Side-chain substitutions in a nanobody against RelE

The target is the addiction module toxin RelE from Rodentibacter.

Target sequence: MSWRQSLAWNIKFLPSAVKEFKKLDKTTSARIFSYLREVAKLDDPTMRGKGLTGNLAGYWRYRIGDYRVITQLQNGEMIITVIKINHRSKVYEKV

Starting nanobody, numbered sequentially along the chain: QVQLVESGGGLVQAGGSLRLSCAASGFTLRGNFVWWYRQAPGKEREWVAAILVEVGITWYADSVKGRFTISRDNAKNTVYLQMNSLKPEDTAVYYCNVARVTPSGRVYDYWGQGTQVTVSA

Co-folded model of the target and the binder:
């Protein structure tokens, strides 16, 4: 029996996702990254979020407040790569 | 007990350099953002720079871009602010700040007591 915990997944950002992330305010960026860190500690990151289909088949989406974070999971390397950060706009629902 | 301690401030002539340190105890900086703010006498506290320590993503206010560089040393649980080409208007008390997120998603700010930087003409 091993006393070691499961290894945490490593979080990386694509350059385009870094650009999107840097536009977020302090509170939003802290919440998003904190959520991703909690996902990275799971044995299986797919215990949270939702698998995507169609053109995005194979990617995994997480929801943090009004934001959706699209990721690629590399199970063999234990890497979570942030691909895109989308805001769910409430403006469209008003018009 | 969570604590942040700034150091490295002092008196320097314009055009000079200083390196500030923000050392944390009671928690690791790696999973957190570290923010530098400054406050000159009679003015509101203003944001200067930030780093997401684990990933190394950095941010700078326009007034300091190209002159200030933020970095980290995870082994020492410390973040640095390298300040070059200092100007008299950089004179202020410099504070580091950590925004920690609870499991419920609430954000708490922790502040150091600050370090004085004085830039003489």
């Amino acid at each position: 029996m091993s006393w070691r915990q499961s290894l945490a997944w490593n979080i990386k950002f694509l350059p385009s996702a870094v650009k999107e992330f840097k536009k977020l305010d302090k509170t939003t960026s802290a919440r998003i990254f904190s959520y991703l860190r909690e996902v990275a500690k799971l044995d299986d990151p797919t215990m949270r979020g939702k698998g995507l289909t169609g053109n995005l088949a194979g990617y995994w989406r997480y929801r943090i407040g009004d934001y959706r974070v699209i990721t690629q999971l590399q199970n063999g390397e234990m890497i979570i790569t942030v691909i895109k950060i989308n805001h769910r706009s409430k403006v469209y629902e008003k018009v | 007990q969570v604590q942040l301690v700034e150091s490295g401030g002092g008196l320097v002539q314009a055009g000079g350099s200083l390196r500030l340190s923000c050392a944390a105890s009671g928690f690791t900086l790696r999973g957190n953002f570290v923010w530098w703010y400054r406050q000159a006498p009679g003015k509101e506290r203003e944001w200067v720079a930030a780093i997401l320590v684990e990933v190394g993503i950095t941010w700078y206010a326009d007034s300091v871009k190209g002159r200030f560089t933020i970095s980290r040393d995870n082994a020492k649980n410390t973040v640095y602010l390298q300040m070059n080409s200092l100007k008299p208007e950089d004179t202020a008390v410099y504070y580091c700040n950590v925004a920690r997120v609870t499991p419920s998603g609430r954000v708490y700010d922790y502040w150091g007591q600050g370090t004085q930087v004085t830039v003489s003409a």

Every structure and binding outcome here is a computed prediction, and none has been measured.

1. The first mutant, A99G in CDR3, comes out behind the starting design in the prediction. Nanobody A99 only grazes target K26, yet with glycine no reliable complex is modelled. So small a contact hardly explains the result, though glycine may loosen the loop. The starting sequence remains the working design.

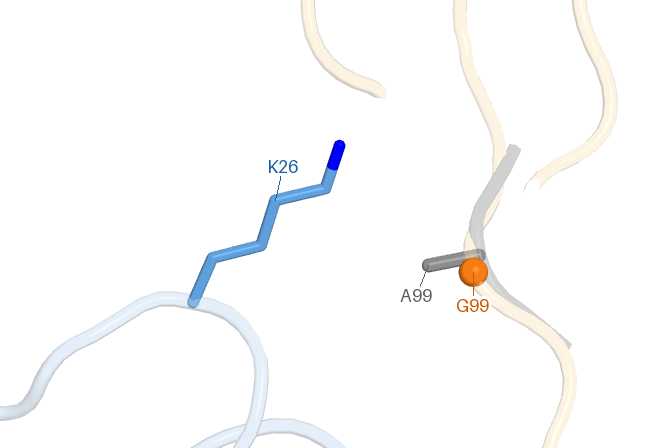
A99G beside target K26, with the old side chain gray, the new one orange and target residues blue. These views use one predicted model apiece and draw its polar contacts as dashes; the discussion ignores those that don't recur across predictions.

2. With E54G in CDR2, predicted binding is much weaker. The glutamate rests against target F33 and forms a salt bridge with target R37. Glycine offers neither packing surface nor charge, which probably explains why the mutant has no dependable binding position.

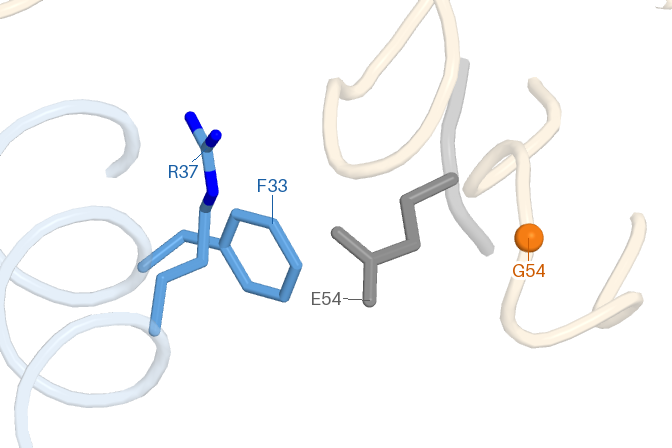
E54G with target F33 and R37.

3. The double mutant W59H, N97G is expected to be a far weaker binder. In CDR2, W59 lies against target F21 and K22 and hydrogen-bonds to the K22 backbone; in CDR3, N97 hydrogen-bonds to target K26. Histidine has a smaller ring and glycine has no side chain. The modelled placement becomes uncertain, and either substitution could be responsible.

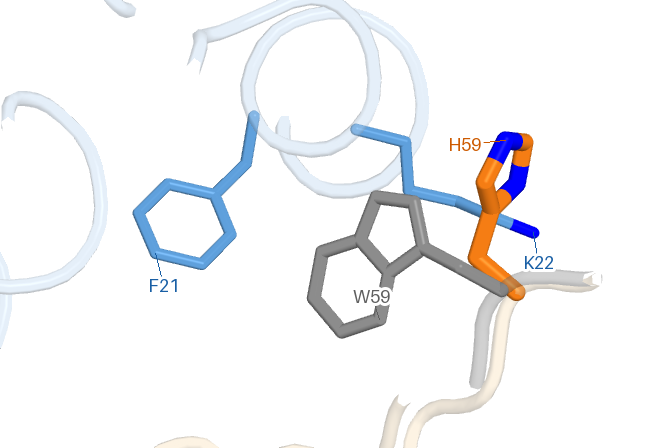
W59H laid onto the earlier design's pose, with target F21 and K22.

4. W35L in CDR1 makes predicted affinity much lower. The tryptophan packs against target K26, and the leucine mutant finds no convincing fit. A broad aromatic face seems to suit the long, positively charged lysine better than a smaller aliphatic group does.

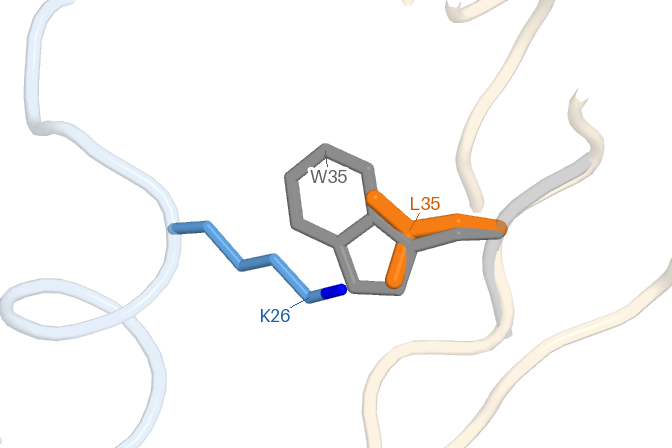
W35L laid onto the earlier design's pose, with target K26.

5. E54D falls behind the working design in the prediction. Aspartate keeps both the contact with target F33 and the salt bridge with target R37, so the contacts alone do not explain the loss. Glutamate's extra methylene may let it reach both more comfortably.

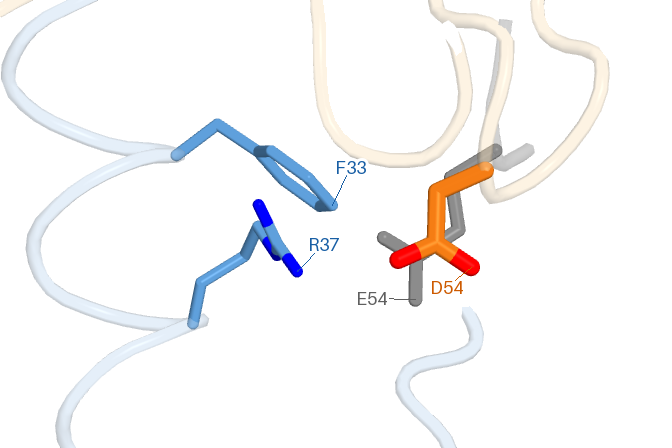
E54D with target F33 and R37.

6. For V101I in CDR3, predicted binding is essentially unchanged. Valine touches A30 and S34 on a target helix, whereas isoleucine touches A30 and R31. The added carbon appears to trade one neighbor for another, and the working design keeps valine.

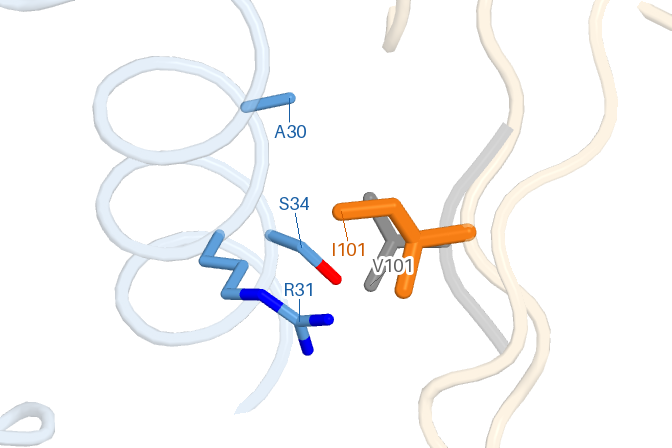
V101I with target A30, R31 and S34.

7. Combining L29F in CDR1 with V55G in CDR2 gives much lower predicted affinity. Nanobody L29 has no consistent contact with RelE, while V55 packs against target F33. The mutant cannot be placed with confidence. Losing the valine's hydrophobic contact is a plausible cause, but the bulkier F29 could also disturb its own loop.

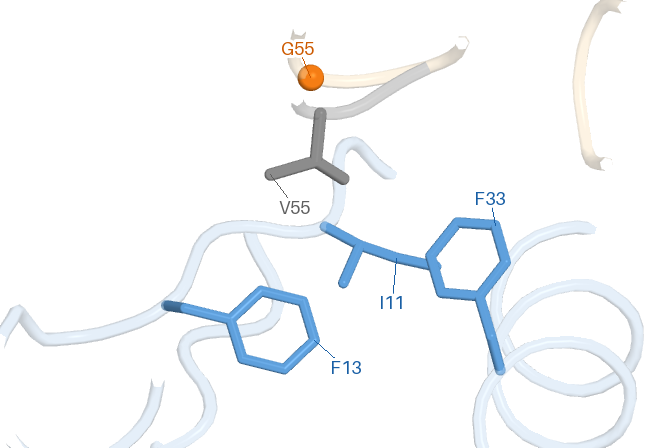
V55G with target I11, F13 and F33.

8. L52F in CDR2 comes out far behind in the prediction. Leucine nestles against two target rings, F21 and F33, and the mutant yields no trustworthy complex. Phenylalanine is also hydrophobic, so its larger, flatter shape is the likely problem.

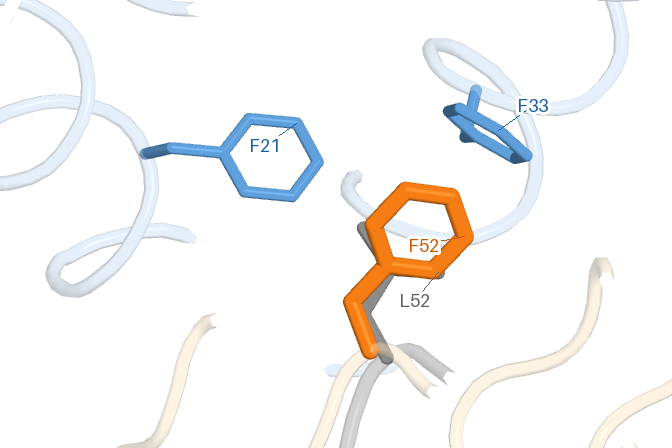
L52F with target F21 and F33.

9. The CDR1 mutant G31Q is about level with the working design in the prediction. Glycine and glutamine alike only brush target F33 and R37. This position seems to have room for a polar side chain without profiting from it, and glycine stays.

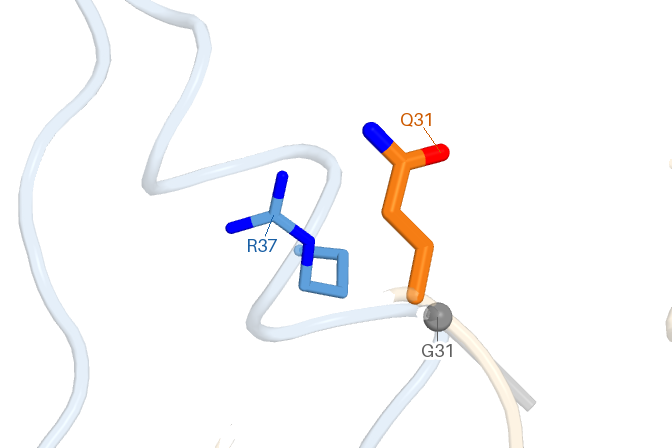
G31Q with target R37.

10. Two CDR1 substitutions, R30S and F33M, together make predicted binding stronger. Nanobody position 30 has no lasting target contact as arginine or serine. At nanobody position 33, phenylalanine touches target F21, S29 and A30; methionine keeps the first two and exchanges A30 for target F33. Elsewhere, nanobody L52 gains target F13, and V101 and V107 gain target R31. The hydrogen bond from nanobody Y37 to target K26 disappears, as do I57's packing against target K22 and W59's bond to its backbone. Flexible methionine may settle better among the target's rings, and removing arginine may ease repulsion from a basic surface, but the effects cannot be separated. Both enter the working design.

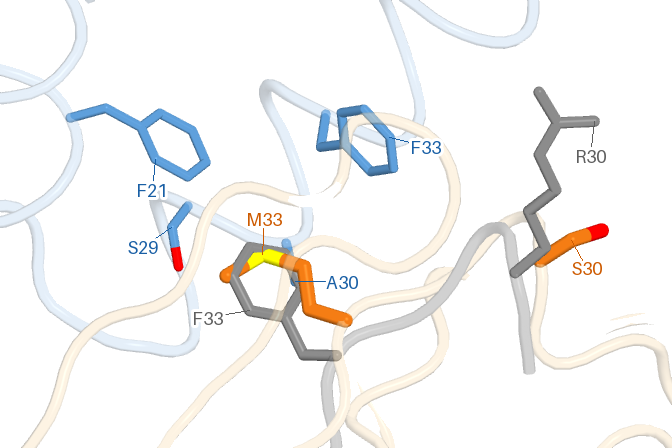
F33M and R30S with target F21, S29, A30 and F33.

11. With A99L in CDR3, predicted affinity is higher. Alanine barely reaches target K26 and A30, whereas leucine packs against K26, T27 and A30. Framework residue Y37 regains its hydrogen bond to target K26, and nanobody V101 gains a backbone hydrogen bond to target S34. In exchange, nanobody V107 leaves target T27 and R31, and D109 loses its salt bridge with target K26. Taken with A99G, this suggests a space that rewards hydrophobic filling. L99 is carried forward.

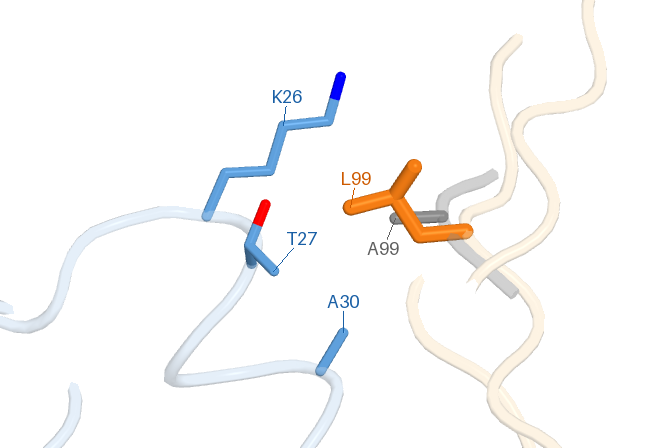
A99L with target K26, T27 and A30.

12. The M33I mutant, in CDR1, comes out ahead in the prediction and becomes the working design. Both side chains touch target F21 and S29, so no new contact accounts for the gain. The stiffer, branched isoleucine may fit this spot more snugly.

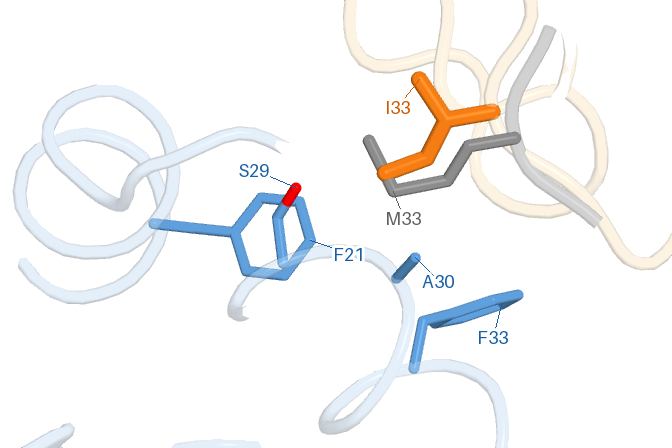
M33I with target F21, S29, A30 and F33.

13. G31D in CDR1 leaves predicted affinity about the same. Where glycine only skims target F33 and R37, aspartate forms salt bridges with target R37 and K41. However, nanobody E54 loses its own bridge to R37, now merely packing against it, and leaves target F33. Nanobody I33 picks up target F33, and V55 reaches target I11. The two acids may be competing for one arginine, offsetting the benefit. Glycine is retained.

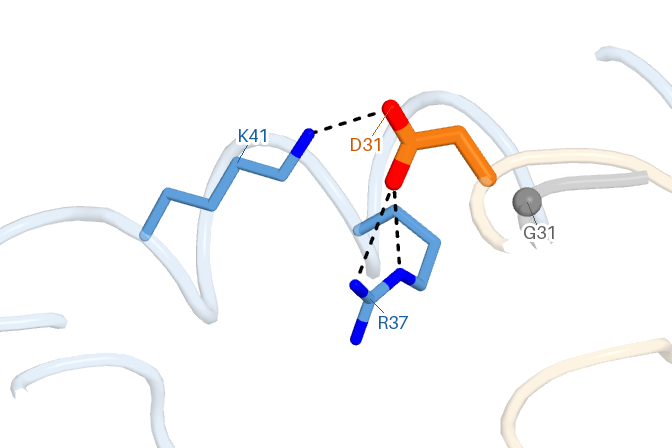
G31D with target R37 and K41.

14. The pair I33Y in CDR1 and E54V in CDR2 is expected to bind much more weakly. Tyrosine puts a large ring where isoleucine meets target F21 and S29, and valine removes the charge that pairs with target R37. No reliable pose emerges. Crowding and the missing salt bridge are both possible causes.

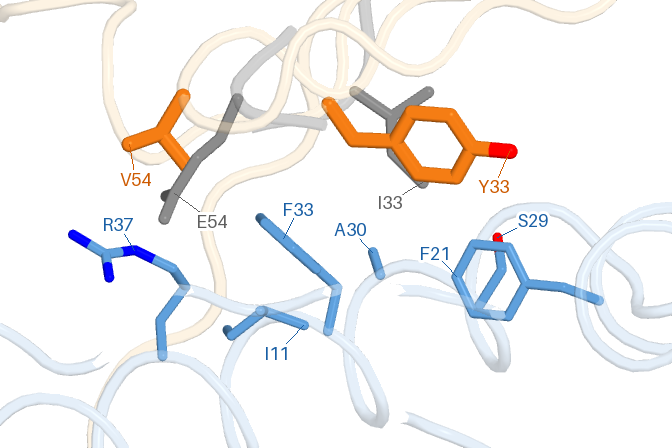
I33Y and E54V with target I11, F21, S29, A30, F33 and R37.

15. Predicted binding is far weaker for I57W in CDR2. Tryptophan touches target F13 and V18 just as isoleucine does, but nearby nanobody V55 loses target F13 and F33, while E54 adds packing against target R37. The large ring probably displaces part of the loop from the hydrophobic patch.

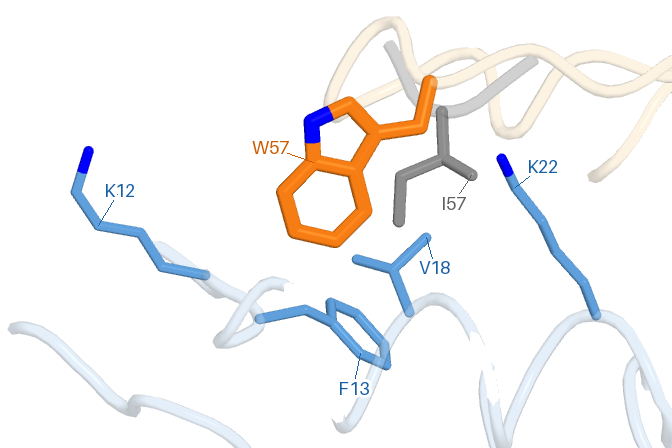
I57W with target K12, F13, V18 and K22.

16. W59V in CDR2 puts the mutant far behind in the prediction. Valine still touches target K22, but nanobody T58 loses its backbone hydrogen bond to that lysine. Nanobody E54 parts from target F33 and V55 from target F13, although I33 gains target F33 and V55 gains target I11. The full tryptophan ring may be needed to hold the loop in place.

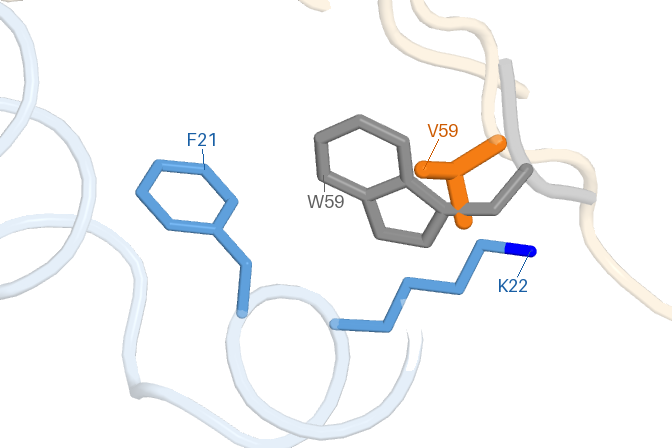
W59V with target F21 and K22.

17. For L52D with E54Y, both in CDR2, predicted affinity is much lower. Aspartate introduces a charge where leucine packs among target F13, F21 and F33, and tyrosine cannot reproduce glutamate's salt bridge to target R37. The complex is no longer modelled confidently. Either change could be costly, and neither is kept.

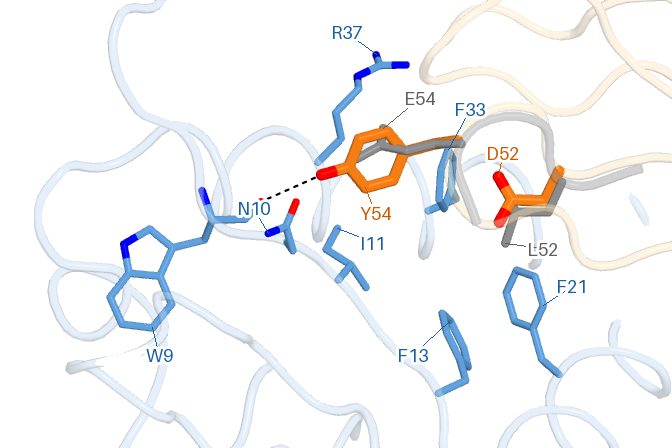
E54Y and L52D with target W9, N10, I11, F13, F21, F33 and R37.

The best design overall is that of mutant 12, carrying R30S, F33I and A99L. Its interface is modelled with confidence, and it is expected to be a much stronger binder than the starting nanobody.

Final sequence: QVQLVESGGGLVQAGGSLRLSCAASGFTLSGNIVWWYRQAPGKEREWVAAILVEVGITWYADSVKGRFTISRDNAKNTVYLQMNSLKPEDTAVYYCNVLRVTPSGRVYDYWGQGTQVTVSA

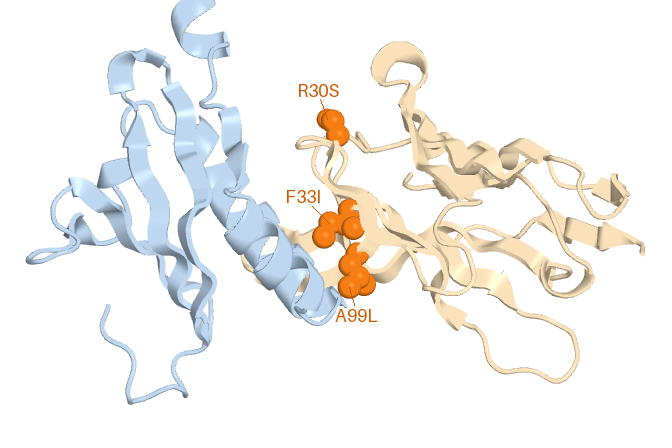
The final complex, with the target pale blue, the nanobody pale orange and the side chains that differ from the start as orange spheres.

Against RelE, the predictions favor medium-sized aliphatic side chains on the hydrophobic patch formed by target F13, V18, F21 and F33. Nanobody I33, L52, V55 and I57 supply them. Target lysines appear to suit broad aromatic faces backed by hydrogen bonds: nanobody W35, Y37 and N97 meet K26, while W59 and the T58 backbone meet K22. Glutamate is the preferred residue tried at nanobody position 54, opposite target R37. In CDR3, the predictions favor leucine at 99 against target K26 and T27, and accept valine or isoleucine at 101 beside target A30.

The same predictions argue against aromatic bulk at nanobody positions 52 and 57, smaller replacements for W35 or W59, and glycine at 54 or 99. An added acid at nanobody position 31 brings no clear predicted gain with E54 already serving target R37.